User: The target is a metal-binding protein from Alphaproteobacteria: MAKENPPVLGERAPTEVLVCVKCLRGLEAPEDGDRPGRKLYNALIQREMPEGVTIRPMECLQNCDSGCSVAIRGGDARWTYVYGNFLEGSHPDMLAEGIALYHDTQDGLIPWRARPEHFKRNCIARIPPINGKEACTHG
The starting nanobody, numbered sequentially, is: EVQLVESGGGLVQPGGSLRLSCVGSGRLFSAFVIGWYRQAPGQEPEFLARILRGGFRFYADSVKGRFTISRDLAKSTVYLQMDYLKPEDTAVYYCNAVSERTDDEAWGQGTQVTVSS

Predicted starting complex, target first:
Amino acid sequence: MAKENPPVLGERAPTEVLVCVKCLRGLEAPEDGDRPGRKLYNALIQREMPEGVTIRPMECLQNCDSGCSVAIRGGDARWTYVYGNFLEGSHPDMLAEGIALYHDTQDGLIPWRARPEHFKRNCIARIPPINGKEACTHG
Amino acid sequence: EVQLVESGGGLVQPGGSLRLSCVGSGRLFSAFVIGWYRQAPGQEPEFLARILRGGFRFYADSVKGRFTISRDLAKSTVYLQMDYLKPEDTAVYYCNAVSERTDDEAWGQGTQVTVSS
Repeated sequence: MAKENPPVLGERAPTEVLVCVKCLRGLEAPEDGDRPGRKLYNALIQREMPEGVTIRPMECLQNCDSGCSVAIRGGDARWTYVYGNFLEGSHPDMLAEGIALYHDTQDGLIPWRARPEHFKRNCIARIPPINGKEACTHG
Repeated sequence: EVQLVESGGGLVQPGGSLRLSCVGSGRLFSAFVIGWYRQAPGQEPEFLARILRGGFRFYADSVKGRFTISRDLAKSTVYLQMDYLKPEDTAVYYCNAVSERTDDEAWGQGTQVTVSS
């Protein structure tokens, strides 16, 4: 069906979430069962997500003792973020919320007052859009 | 910028239901992430539910299954349907809007909900 009348709530570019599944969080590798990073991934894929979000496992080059990392990206117009220090037991709900908030944006910039506290304090990298133009760098 | 007016609070018996409304001015749904919070005397504000610009919804664990956030785009209104109310739900309920572009924040005046037999 045509979207001739849809309101300002237009479609969002797809969002891709890359979860490091090799992460040990500084723990010993388990004899049986999954690493913390794999547990994080498994927990995250059980959560509801907006249409257009894809969660993918990835291998990281590792030897990271400070926690599990996740990369979030959404096309040429959006900032790409890498966040770390995720705990597979207590963080999946918050992470799912942060992903949905990112997906809801046009540029990948989650409003600060809506941004999960973990995202505010655990950003490893912030990568500008490939085709990004600065609209305003300071307020 | 945006102004929010809550209504629908009141006194209700345990097990009862209420529907709160939050009417917003301007382009409420095109520019803002909207949520509901509550605060009982002497306690910190508690997040309850949030609806994103695209319509995706989140709930605090404490109210999941009993509260439902929804909206009416034509009326610029966000609702909180509260079912199976308990005395612990007694609080002042606030709606909140956070601008996606400017990160500005707006709060309504609050509406009292009292659950008592």
Where do they meet?

Model: The nanobody's CDR2 lies against a helical target surface bearing Glu97, Ala100, Leu101 and Asp104, while CDR3 meets target Pro111, Trp112 and Arg113. All structures and effects here come from computation, not experiment.

User: The first trial combines p.Phe29Val, p.Phe56Ile and p.Phe58Asn. Is that beneficial for engaging the target?

Model: No, it is predicted to be highly detrimental. In the parent, the best design so far, Phe56 rests on target Glu48, Met49, Pro50 and Ala100, and Phe58 on Glu97 and Ala100; Phe29 makes no lasting contact. The variant cannot be placed reliably, perhaps because two interface rings go at once.

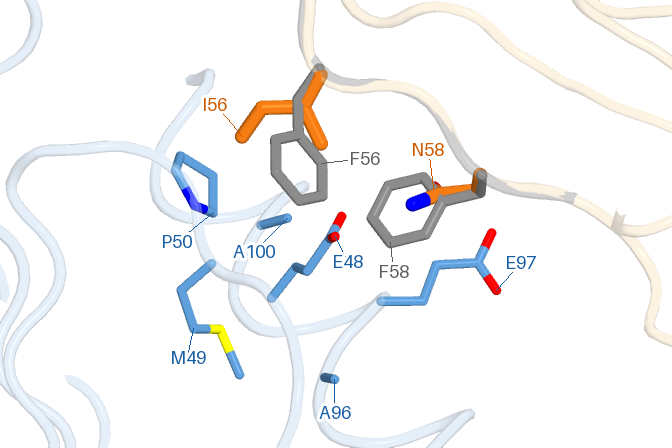
Substitutions p.Phe56Ile and p.Phe58Asn overlaid on the parent's pose near target Pro50, Glu97 and Ala100, with old side chains gray, new ones orange and target residues blue. Each close-up shows one of several predicted models, with close polar atoms joined by dashes; a bond that most other predictions lack is treated as absent in the text.

User: Would dropping the trial of p.Leu52Gln, p.Arg53Lys and p.Phe56Val mean missing a better binder?

Model: No, predicted binding declines steeply, leaving no dependable pose. The parent's Leu52 touches target Ala100, Leu101 and Asp104, a largely nonpolar patch that may suit glutamine poorly. Lysine keeps the positive charge that Arg53 holds near target Arg12, and valine removes the Phe56 ring. Their effects cannot be separated.

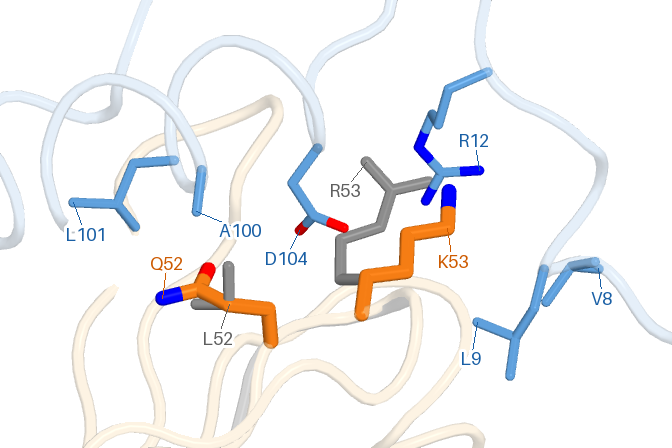
Substitutions p.Leu52Gln and p.Arg53Lys overlaid on the parent's pose near target Arg12, Ala100, Leu101 and Asp104.

User: Is p.Phe56Ala alone going to bind worse?

Model: Yes, worse in the prediction, with an uncertain pose. A methyl group presumably cannot cover the target surface that the ring spans, from Pro50 to Ala100.

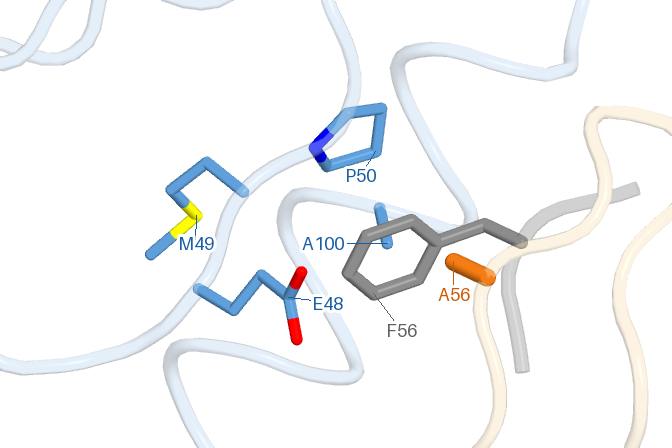
Substitution p.Phe56Ala with target Glu48, Met49, Pro50 and Ala100.

User: What is the expected outcome of p.Asp104Ser?

Model: Probably unchanged binding. The nanobody's own Asp104, in CDR3, has no regular target partner. Serine just grazes target Arg113, while neighboring Asp103 loses its packing against that residue. The parent stays.

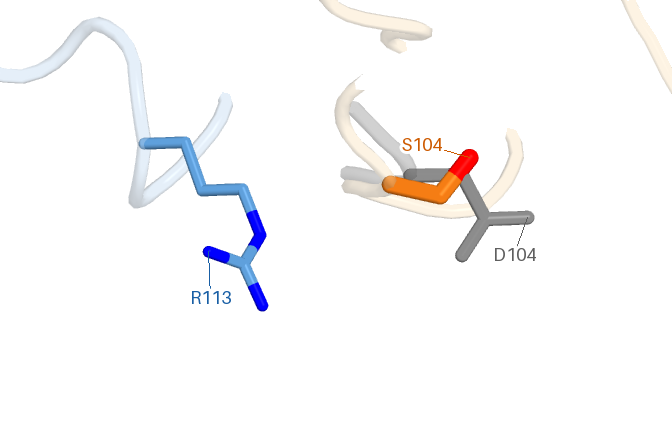
Substitution p.Asp104Ser with target Arg113.

User: Evaluate the effect of p.Ile34Leu, p.Arg57Ile and p.Val98Ile together.

Model: Predicted affinity increases, and this becomes the parent. Val98 touches target Arg113, whereas the longer isoleucine also reaches Ala114. Positions 34 and 57 stay off the target. Elsewhere, Arg53 gains contact with target Leu9 and Phe58 with Ala96, while Leu52, Phe56 and Glu100 each lose a partner. Better filling at 98 is plausible, but no substitution is isolated.

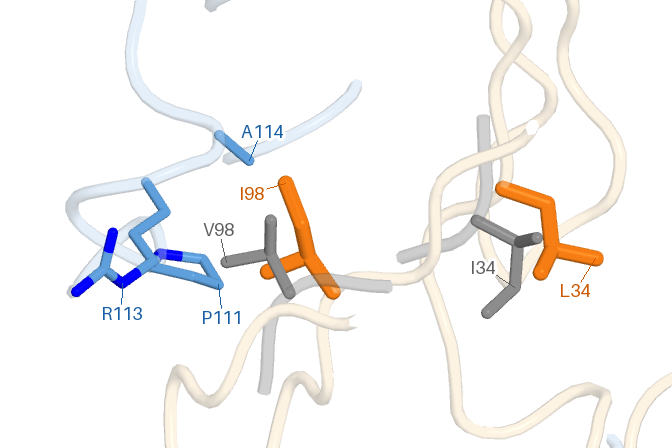
Substitutions p.Val98Ile and p.Ile34Leu with target Pro111, Arg113 and Ala114.

User: True or false: p.Phe56Val changes binding very little.

Model: False; modelled binding deteriorates sharply, and no trustworthy pose emerges. This parent's Phe56 lies across target Glu48, Met49 and Pro50. Valine is hydrophobic too, so reach or flat shape seems to matter.

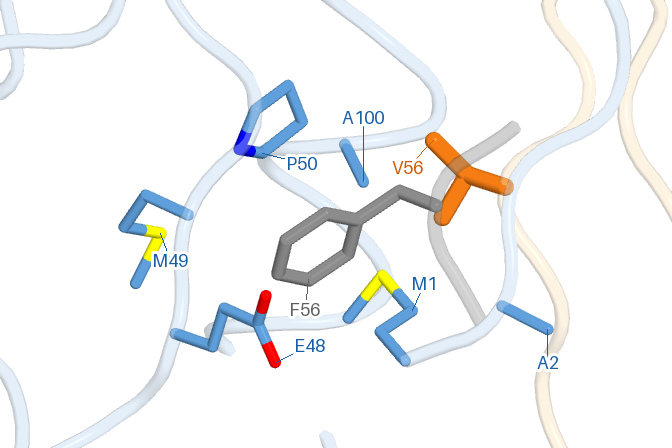
Substitution p.Phe56Val with target Glu48, Met49, Pro50 and Ala100.

User: Can p.Arg27Pro, p.Leu52Tyr and p.Phe58Lys be regarded as beneficial?

Model: No, the prediction is far worse and the placement unresolved. Tyrosine may crowd target Ala100 and Leu101, where Leu52 fits. Lysine replaces a ring resting on target Ala96, Glu97 and Ala100. Arg27 is outside the interface, though proline could distort CDR1.

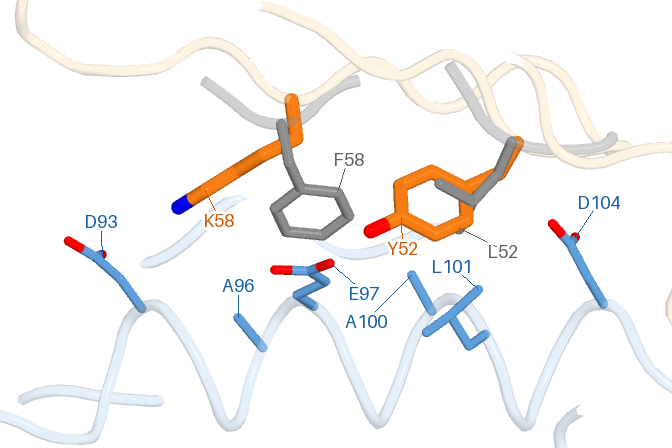
Substitutions p.Leu52Tyr and p.Phe58Lys with target Ala96, Glu97, Ala100 and Leu101.

User: If I dropped p.Phe58Ser, would I miss a better binder?

Model: Yes, it is predicted to bind better and becomes the parent. The ring's packing gives way to a hydrogen bond from serine to target Glu97. Phe56 also leaves target Glu48 and settles onto Ala96, Glu97 and Ala100, the surface Phe58 vacates. Serine thus appears both to satisfy the carboxylate and to make room for its neighbor.

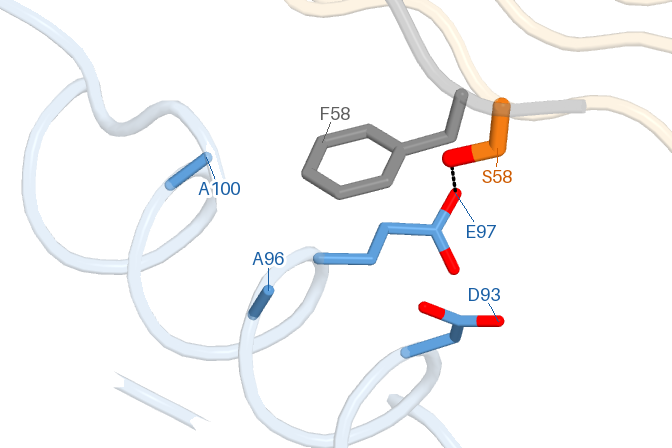
Substitution p.Phe58Ser with target Asp93, Ala96, Glu97 and Ala100.

User: Is the variant with p.Val33Ala, p.Phe56Leu and p.Asp104Tyr going to bind worse?

Model: Yes, much worse by prediction, without a credible pose. The parent's Val33 only brushes target Leu101 and Ala114, and its Asp104 only brushes Arg113. Phe56, wedged between target Pro50 and the helix, has most to lose, making leucine the likeliest cause.

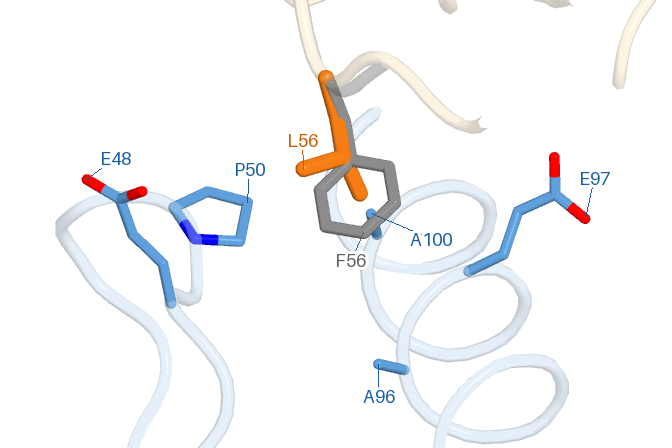
Substitution p.Phe56Leu overlaid on the parent's pose near target Pro50, Ala96, Glu97 and Ala100.

User: What outcome is expected from p.Arg53Ile, p.Ser99Glu and p.Asp104Ser?

Model: Probably improved binding, and all three carry forward. Arg53 leans on target Leu9; isoleucine instead packs against target Asp104 and hydrogen-bonds to it through the backbone. It also removes a positive charge from the vicinity of target Arg12. Nanobody positions 99 and 104 give up faint contacts with Pro111 and Arg113. Ile53 is the most plausible contributor, though it is never tested alone.

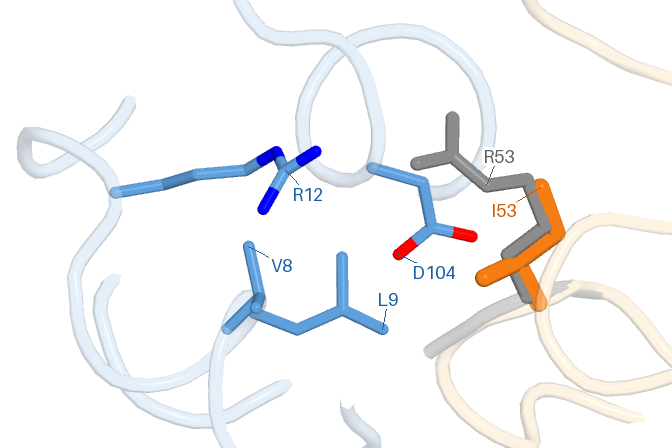
Substitution p.Arg53Ile with target Val8, Leu9, Arg12 and Asp104.

User: How does p.Ala31Asn affect affinity?

Model: There is no discernible effect on predicted affinity, so the parent stays. The pose shifts, but neither side chain at this CDR1 position holds a target contact.

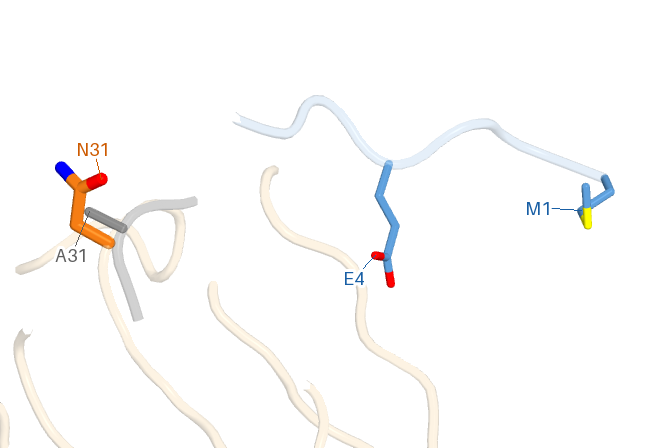
Substitution p.Ala31Asn with target Met1 and Glu4.

User: True or false: p.Leu52Ile, p.Ser58Tyr and p.Glu99Met together change binding very little.

Model: False; computed binding deteriorates greatly, with no settled pose. Tyrosine replaces the small hydrogen-bond partner of target Glu97 and may compete with Phe56 for space. Isoleucine branches nearer the backbone than leucine, possibly spoiling the fit against target Ala100 and Leu101. Glu99 has no persistent contact to lose.

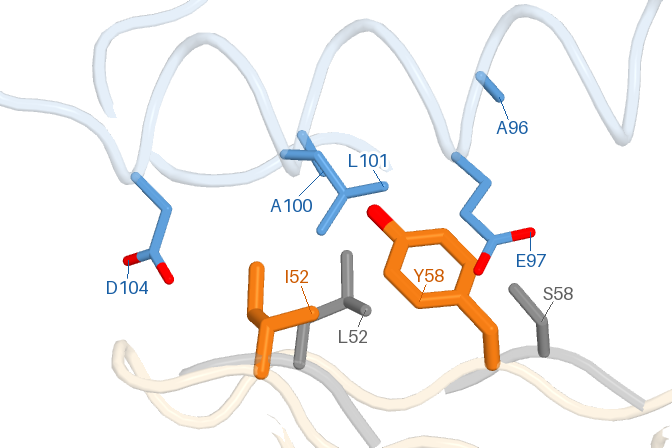
Substitutions p.Leu52Ile and p.Ser58Tyr with target Glu97, Ala100 and Leu101.

User: Are p.Gly54Ala, p.Phe56Ile and p.Arg101Glu beneficial?

Model: No, they are predicted to be very detrimental, and the binding mode is unclear. The Gly54 backbone hydrogen-bonds to target Asp104, perhaps in a conformation alanine resists. Arg101 lies off the interface, and losing the Phe56 ring could be explanation enough.

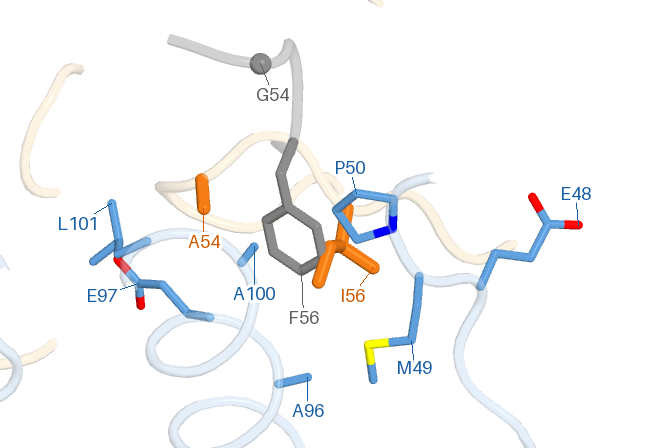
Substitutions p.Phe56Ile and p.Gly54Ala with target Pro50, Glu97, Ala100 and Leu101.

User: Would discarding p.Leu52Phe, p.Phe56Leu and p.Arg101Glu cost me a better binder?

Model: No, predicted binding falls a long way, with no convincing pose. Swapping leucine and phenylalanine preserves CDR2's composition, but probably leaves too much bulk against target Leu101 and too little beside Pro50. The charge reversal at nanobody position 101 again has no direct partner to disturb.

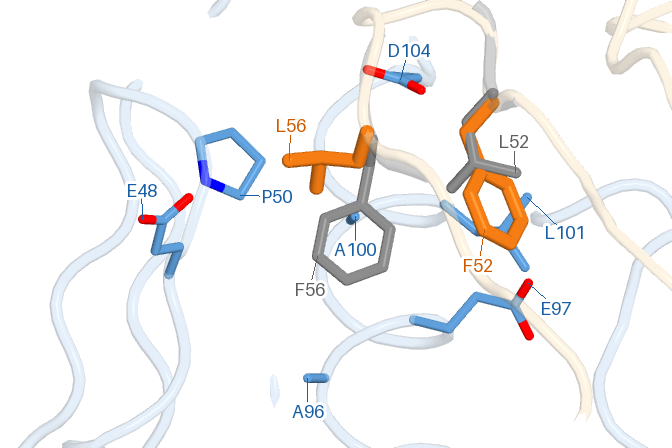
Substitutions p.Phe56Leu and p.Leu52Phe overlaid on the parent's pose near target Pro50, Ala100 and Leu101.

User: Will p.Ser30Ile, p.Glu100Asp and p.Glu105Leu make it bind worse?

Model: Yes, modelled binding is worse. Asp100 keeps the contact with target Pro111 and adds a salt bridge to Lys3, and Ile30 newly skims Val8. However, Leu105 still touches target Arg113 without glutamate's salt bridge, and Ile53 stops packing on target Asp104. Those losses may outweigh the gains.

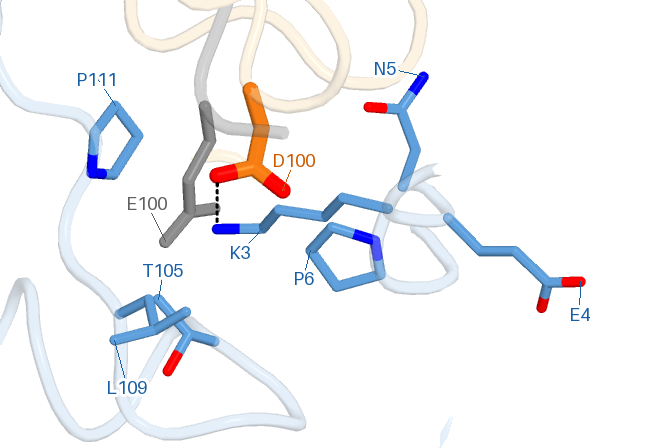
Substitution p.Glu100Asp with target Lys3, Thr105 and Pro111.

User: Which design comes out best?

Model: The one carrying p.Ile34Leu, p.Arg53Ile, p.Arg57Ile, p.Phe58Ser, p.Val98Ile, p.Ser99Glu and p.Asp104Ser. It is predicted to bind far better than the start, with a well-defined interface.
Its sequence is: EVQLVESGGGLVQPGGSLRLSCVGSGRLFSAFVLGWYRQAPGQEPEFLARILIGGFISYADSVKGRFTISRDLAKSTVYLQMDYLKPEDTAVYYCNAIEERTDSEAWGQGTQVTVSS

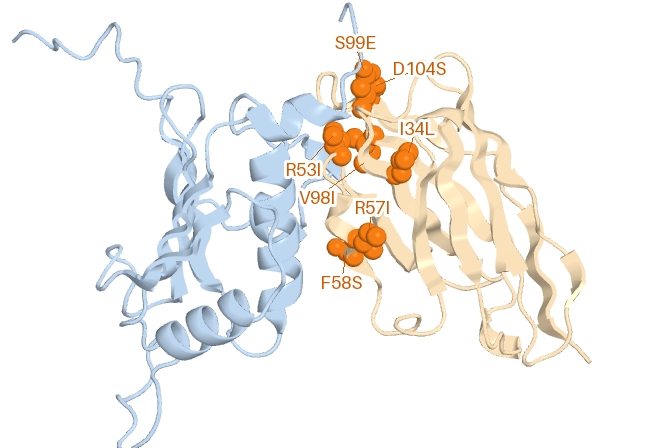
The final complex, with the target pale blue, the nanobody pale orange and side chains that differ from the start as orange spheres.

User: What does this target want from a binder?

Model: In CDR2, the predictions favor the Phe56 ring between target Pro50 and the helix, with small, polar Ser58 beside it bonding to Glu97. They favor Leu52 on target Ala100 and Leu101, and Ile53 and Gly54 offering their backbones to target Asp104. Nanobody Arg50 and Lys64 supply positive charges for target Glu97 and Asp93.

In CDR3, they favor hydrophobic Ile98 against target Arg113 and Ala114, Asp103 hydrogen-bonding to the backbone of Trp112 and Arg113, and acidic Glu105 paired with Arg113.

Above all, they disfavor a smaller, aliphatic side chain at 56. Replacing Leu52 or Gly54, returning bulk to 58 or removing the charge at 105 also looks risky, although that evidence comes from combined substitutions.